Student: How can a nanobody grip a surface that mixes greasy helical side chains, an exposed strand and scattered charges? The target is an HTH cro/C1-type domain-containing protein from Clostridia.

Target: MVDFGEKLKLLRKRSGLSQEQLAQRLGVTKGMVSSYETSMRMPSYPVLLKIAQLFHVSTDVLLGMESDERIDISGLTEKQKALVCDIITQFRESNG

Starting nanobody: QVQLVESGGGVVQTGDSLMLSCTVSGHTLSTLDMGWFRQTPRKQREFVAAISRNGRGAIYGNSVKGRFTVSRDNAKNMVYLRMNSLKPEDTAVYFCAVVDVTLEGDIIIIRPFYWGQGTQVTVSS

This is the structural model for those sequences.
């Protein structure tokens, strides 16, 4: 299941738009934007294209169809896997 | 409100070096893991490099390993990609991105979730 509503909400907030402002740009009601963001409703295809154009993202990004980069390390030695694990720890280490 | 603006692209010759910059605003860079991706018209976006928020970890795509170096300057809110020994196949639009990096079993997963607008790099033969 694509988590479209959370992506739309993130894009809207990062662009500094209220739900009302986004609604005006998409030609829909504020209530419809709210329903999209809470995953109560998916937008029509024309509205989806407007969202993609407005935020300069592909429909693949919006629908969760973009490819993650996946790197298979199953062929590495245990020593090499331990080194990779140390590197990955740096991406999860945080002050908060 | 995070904004990523890439710069430093241009037209260069095979064998040249080039450094790309990504200016990060609207958020504290030191809290973000960052990556570089590239796109040609005929292919899906290709992973280039990722760097951890503290700068201590880096991951590179196989096609650029040994030639490209990712770095960051958190005080200046800047992420860099130094590209050495450029080839025509490095021609692409290069994007800075905020990424999430995990290890699930024996699979490293690099997931971009916010993108800059890109900068064009063209390498002439």
């Amino acid at each position: 299941m694509v988590d479209f509503g959370e992506k739309l909400k993130l894009l809207r907030k990062r662009s500094g738009l209220s739900q009302e402002q986004l609604a005006q740009r998409l030609g829909v009601t504020k209530g419809m934007v709210s329903s999209y963001e809470t995953s109560m409703r998916m937008p029509s295809y024309p509205v989806l294209l407007k969202i993609a154009q407005l935020f300069h993202v592909s429909t693949d990004v919006l629908l969760g169809m973009e490819s993650d980069e996946r790197i298979d390390i199953s062929g590495l030695t245990e020593k090499q896997k331990a080194l990779v694990c140390d590197i990955i720890t740096q991406f999860r280490e945080s002050n908060g | 409100q995070v904004q990523l603006v890439e710069s430093g692209g241009g037209v260069v010759q095979t064998g040249d070096s080039l450094m790309l910059s990504c200016t990060v605003s609207g958020h504290t860079l030191s809290t973000l893991d960052m990556g570089w991706f590239r796109q040609t018209p005929r292919k899906q976006r290709e992973f280039v490099a990722a760097i951890s928020r503290n700068g201590r970890g880096a991951i590179y795509g196989n096609s650029v390993k040994g030639r490209f170096t990712v770095s960051r300057d958190n005080a200046k809110n800047m992420v860099y990609l130094r590209m050495n020994s450029l080839k025509p196949e490095d021609t692409a639009v290069y994007f800075c991105a905020v990424v999430d990096v995990t290890l699930e079993g024996d699979i490293i997963i690099i997931r971009p979730f916010y993108w800059g607008q890109g900068t064009q790099v063209t390498v002439s033969s």

Tutor: It has to cover the greasy parts while giving buried polar groups partners. All structures and outcomes here are computational predictions, not measurements. Numbering runs sequentially along each chain, without an antibody scheme.

Initially, binder CDR3 residues D106, I108 and I110 pair backbone to backbone with target I73, I71 and E69. Binder D33, A50, S52, I59 and V101 surround target F91. Each variant is compared with the baseline, the best design so far.

Student: What does D33N+A58T do?

Tutor: It is predicted to bind more tightly and becomes the baseline. In CDR1, N33 still rests against target F91 and adds a hydrogen bond to its backbone, something an amide can donate and a carboxylate cannot. T58 in CDR2 only grazes the target, as alanine did. The pose also shifts, letting binder R53 bond to the backbone of target F91 and E93, so neither mutation earns sole credit.

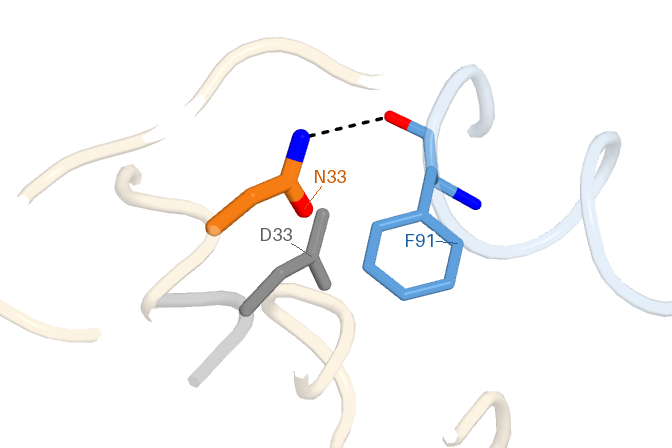
D33N beside target F91, with the old side chain gray, the new one orange and target residues blue. Throughout, dashed lines are the polar contacts of just the one model drawn; some don't hold up in repeat predictions, and the text doesn't count them.

Student: And I107F+I110F+R111V+Y114R, all in CDR3?

Tutor: Predicted affinity falls sharply. F107 keeps the same neighbours, but F110 loses the backbone bond to target E69 and lies against I71 and F91. V111 trades a salt bridge with target D68 for contact with M42 and L63. Although R114 gains a bridge to target D3, the pose moves, and the disturbed strand pairing probably outweighs that gain.

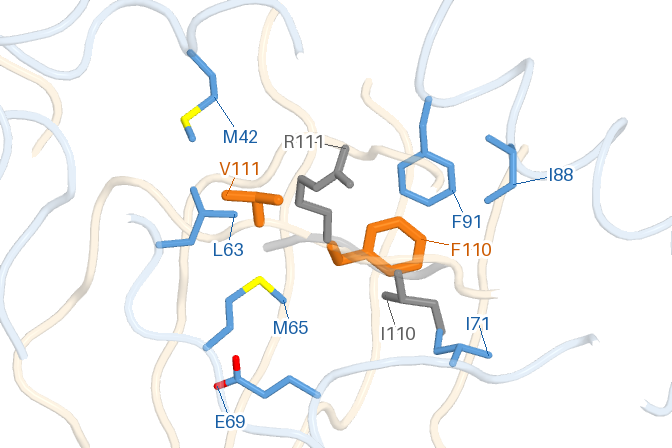
I110F and R111V with target M42, L63, E69, I71 and F91.

Student: What about E104R+D106A+I108L?

Tutor: This variant is predicted to bind more weakly. Position 104 has no stable contact either way. A106 keeps its backbone bond but gives up the salt bridge to target K81, while L108 retains target I71 and I88 and loses I73 and V84. Those losses may explain it, though binder L103 picks up target I73.

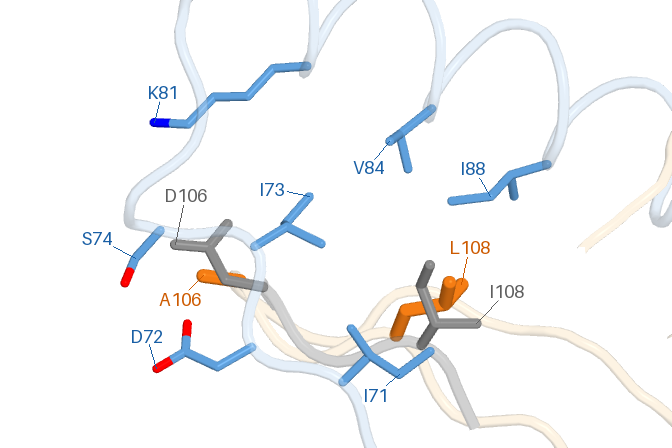
I108L and D106A with target I71, I73, K81, V84 and I88.

Student: How does N33D+T102R+E104R+R111S fare?

Tutor: Predicted affinity rises, making this the baseline. Threonine 102 hardly reached the target, whereas R102 forms salt bridges with target D3 and D68. R104 bridges to target E6, despite lying near the positive R92. S111 hydrogen-bonds to target D68, removing an arginine that sat close to target R70. Better charge matching plausibly helps, even though restoring binder D33 sacrifices the bond to F91's backbone.

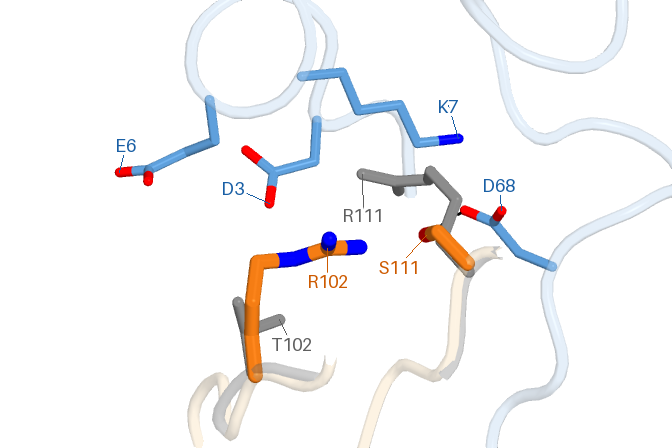
T102R and R111S with target D3, E6, K7 and D68, the old binder overlaid on the new pose.

Student: What happens with I51G+N54Y+D106A?

Tutor: The prediction is weaker binding. In CDR2, Y54 loses asparagine's hydrogen bond to target Q90 and merely brushes E93. A106 again drops the bridge to target K81. Position 51 has little contact before or after, though glycine could loosen the loop. Any of these might contribute.

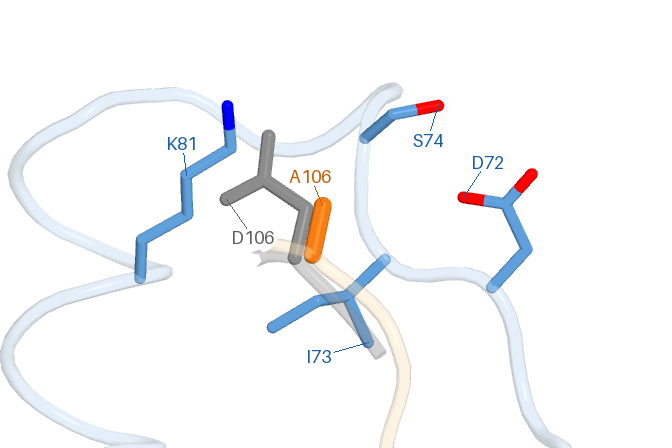
D106A with target D72, I73, S74 and K81.

Student: And D33Q+R53K+I107L+I110L?

Tutor: Predicted affinity drops steeply, and no reliable pose emerges. In the baseline, binder D33 touches target F91, R53 touches S94, I107 lies on R70 and D72, and I110 pairs with E69. Isoleucine favors strand geometry more than leucine does, which might matter, but there are no new contacts to interpret.

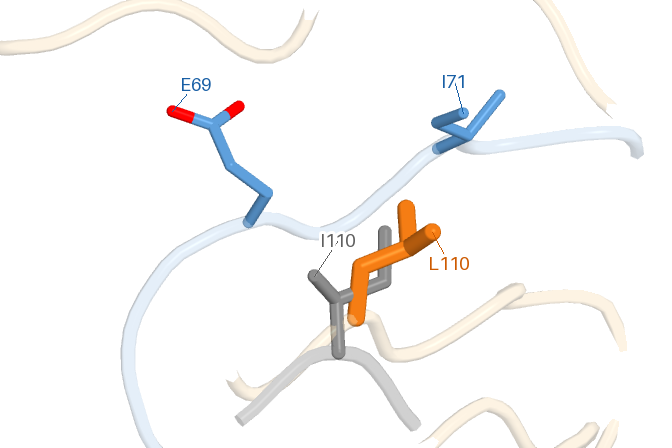
I110L with target E69 and I71.

Student: What of D100E+R104D+D106N+F113L?

Tutor: It is predicted to bind far more weakly. Binder F113 nestles among target K7, L10, L11 and V61; the smaller leucine leaves them and only skims R14. E100 loses target L10, and D104 cannot bridge to the likewise negative E6. N106 keeps the backbone pairing without the K81 bridge. Both hydrophobic cover and charge pairing appear to suffer.

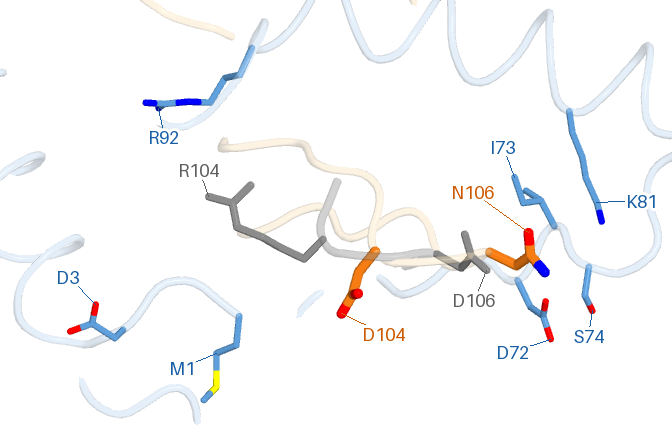
D106N and R104D with target D3, I73, S74, K81 and R92.

Student: How about I108L+I109V?

Tutor: Predicted affinity is essentially unchanged, so the baseline stays. L108 keeps its backbone bond and target I88, exchanging side-chain contact with I73 and V84 for I71. V109 still touches target D68 and adds R70. Binder L103 meanwhile reaches target I73, so the packing seems to rearrange without net benefit.

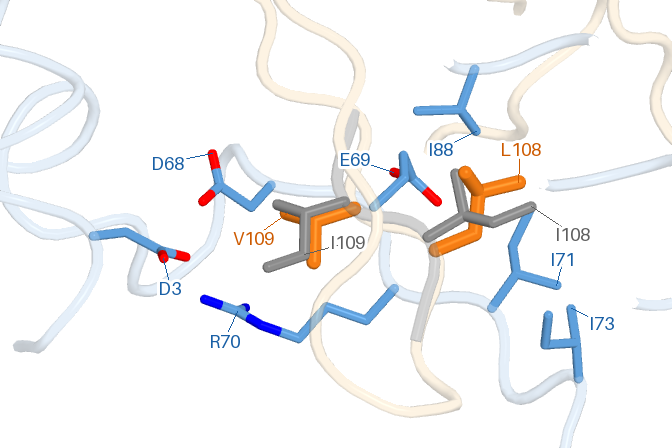
I108L and I109V with target D68, R70, I71, I73 and I88.

Student: What does N54Y+V101I+I109T give?

Tutor: A large fall in predicted affinity, with no trustworthy pose. The mutations replace the binder's N54, bonded to target Q90, enlarge V101 against target F91, and make position 109 more polar beside target D68. Crowding near F91 is conceivable, but the cause remains unresolved.

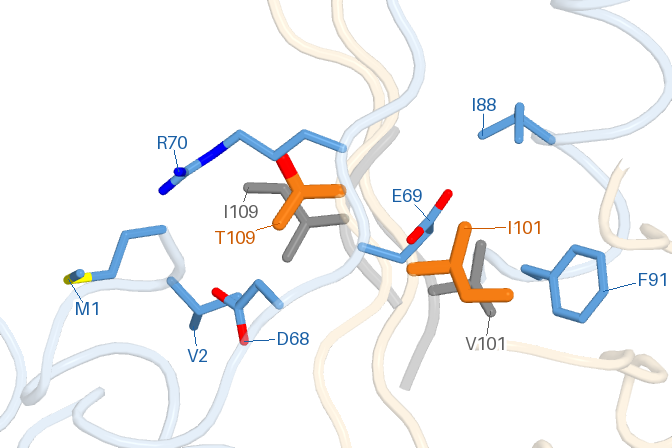
I109T and V101I with target D68, R70, I88 and F91.

Student: And D106A+I108L+P112L?

Tutor: This one is predicted to bind more tightly and becomes the baseline. Binder P112 simply touched target S67, whereas L112 forms a backbone hydrogen bond with it. Proline lacks a backbone NH, so replacing it may help extend the strand pairing. A106 and L108 keep their backbone bonds while losing target K81 and V84, respectively. Elsewhere, framework R45 gains a salt bridge to target E69, and binder H27 meets target R14.

Student: Didn't D106A+I108L appear earlier?

Tutor: Yes, in a variant with lower predicted affinity. That points toward P112L, but the background differs, so it is an inference.

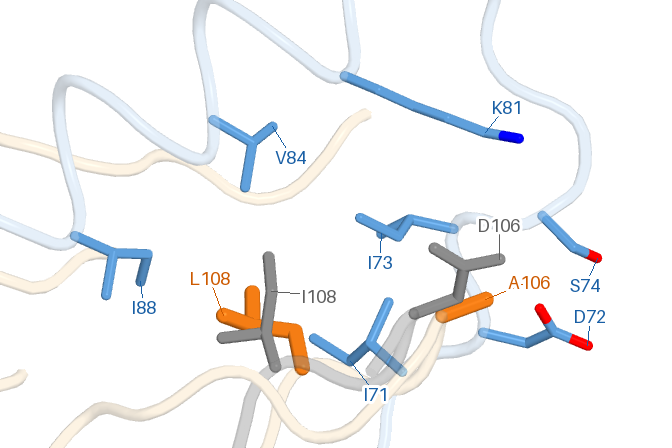
I108L and D106A with target I71, I73, S74, K81, V84 and I88.

Student: What comes of H27E+R56V+L103F?

Tutor: Binding is predicted to be much weaker. Binder H27 lay against target R14 and bonded to its backbone; E27 scarcely reaches it, despite the opposite charge. Binder V99 loses its bond to R14 too. V56 retains target Q90, and F103 spreads from target I73 onto V84, C85 and I88. The extra hydrophobic contact apparently cannot offset the other changes.

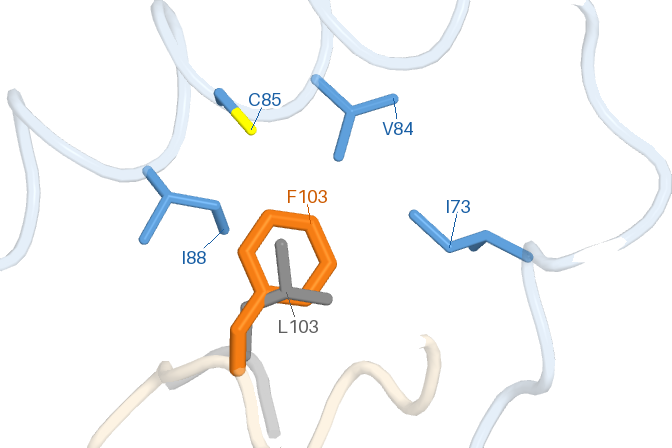
L103F with target I73, V84, C85 and I88.

Student: And T31R+L103Y+F113Y?

Tutor: Predicted affinity again falls a long way. R31 turns a glancing contact with target R14 into a backbone hydrogen bond, Y103 adds target C85 and I88, and Y113 keeps phenylalanine's neighbours. The contacts don't explain the loss. Burying hydroxyl groups against hydrophobic residues is one possible cost.

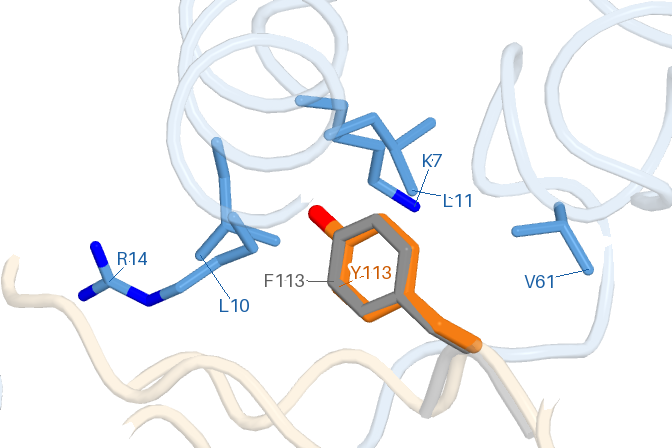
F113Y with target K7, L10, L11, R14 and V61.

Student: What about S52D+L103E?

Tutor: It is predicted to bind far more weakly, and its placement is uncertain. Binder S52 sat against target Q90 and F91, and L103 against I73. Both mutations bring negative charge toward hydrophobic surface, where shedding water would probably be expensive.

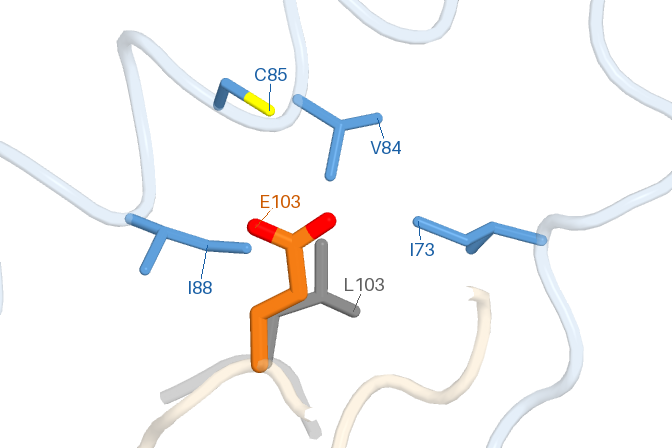
L103E with target I73, V84, C85 and I88.

Student: How does R53K+D100L+R102K do?

Tutor: There is a large drop in predicted affinity. L100 still touches target L10 but loses aspartate's salt bridge to R92. K102 contacts target V2 instead of bridging D3 and D68, so keeping the charge does not preserve arginine's interactions here. K53, replacing a residue with little contact, approaches the positive target R14. Poorer charge pairing is a likely explanation.

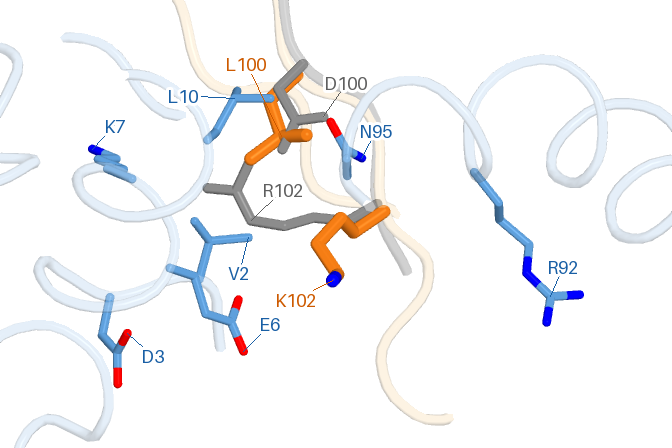
R102K and D100L with target V2, D3, L10, R92 and N95.

Student: And T58Y+L103R+A106Q?

Tutor: Predicted affinity holds about level, and the baseline stands. Position 58 remains marginal beside target I87. R103 keeps target I73 and adds C85, perhaps using its hydrocarbon stem while the charge stays exposed. Q106 preserves the backbone pairing and hydrogen-bonds to target K81, without an overall gain.

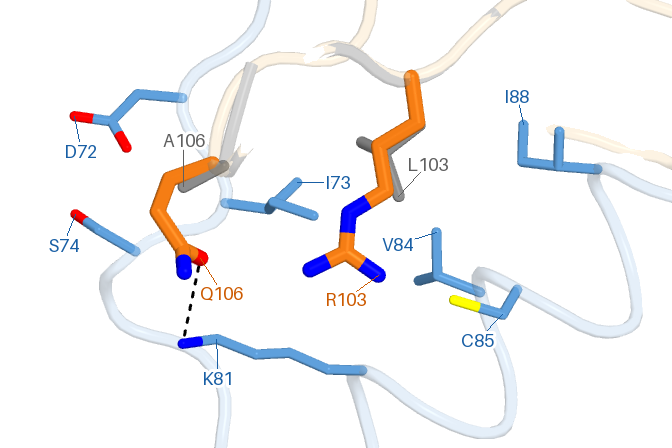
A106Q and L103R with target I73, S74, K81 and C85.

Student: What does V98A+D100S+R102G+L108M do?

Tutor: Predicted binding weakens greatly, leaving no dependable pose. Serine and glycine cannot make the salt bridges that binder D100 formed with target R92 and R102 with D3 and D68, which may be the cause. However, methionine also replaces the leucine against target I71 and I88, and alanine shortens the binder's V98, which only grazed the target.

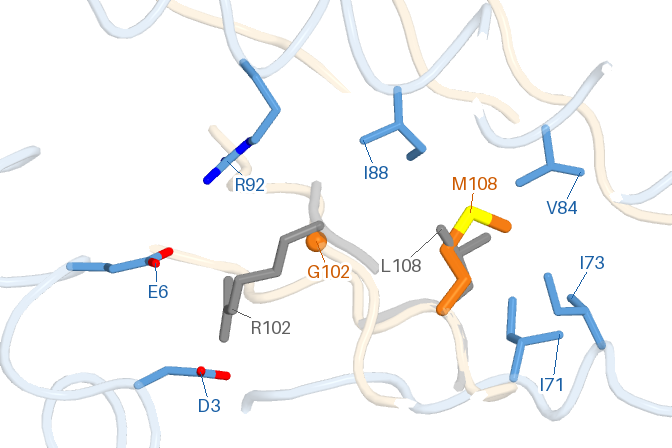
L108M and R102G with target D3, I71, I88 and R92, the variant overlaid on the earlier design's pose.

Student: Which design is best overall?

Tutor: The baseline established by D106A+I108L+P112L. Relative to the start, it carries A58T+T102R+E104R+D106A+I108L+R111S+P112L. It is predicted to bind far more tightly, with a confidently modelled interface.

Final nanobody: QVQLVESGGGVVQTGDSLMLSCTVSGHTLSTLDMGWFRQTPRKQREFVAAISRNGRGTIYGNSVKGRFTVSRDNAKNMVYLRMNSLKPEDTAVYFCAVVDVRLRGAILIISLFYWGQGTQVTVSS

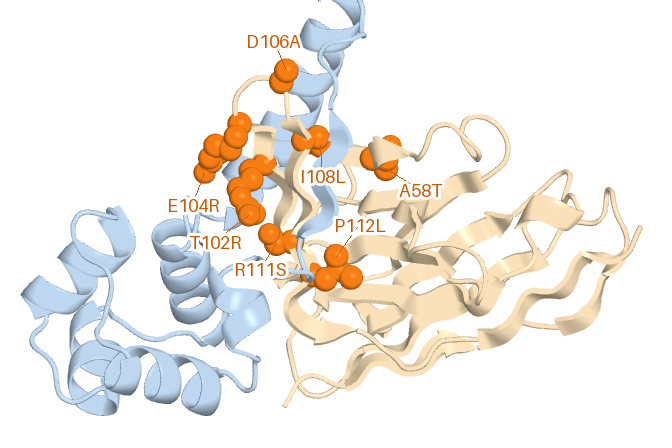
The whole final complex, with the target pale blue, the binder pale orange and side chains differing from the start as orange spheres.

Student: So what does this target want from a binder?

Tutor: The predictions favor a CDR3 that pairs through binder positions 106, 108, 110 and 112 with target I73, I71, E69 and S67. That suggests isoleucines at 107 and 110, leucine or isoleucine at 108, and leucine rather than proline at 112. Position 106 need not be charged.

Around that strand, they favor binder R102 and R104 facing target D3, D68 and E6, D100 facing target R92, and S111 bonding to target D68. Binder F113 covers the target's L10, L11 and V61 patch, while A50, S52, I59 and V101 enclose target F91. Binder N54 and H27 supply hydrogen bonds to target Q90 and R14.

They disfavor variants that disturb the strand pairing, remove the salt bridges at 100 and 102, replace F113, or put acids at 52 and 103. Aromatics at 103 also accompany lower predicted affinity despite touching more of the target. Because the mutations come in groups, these preferences are firmer for combinations than for any single residue.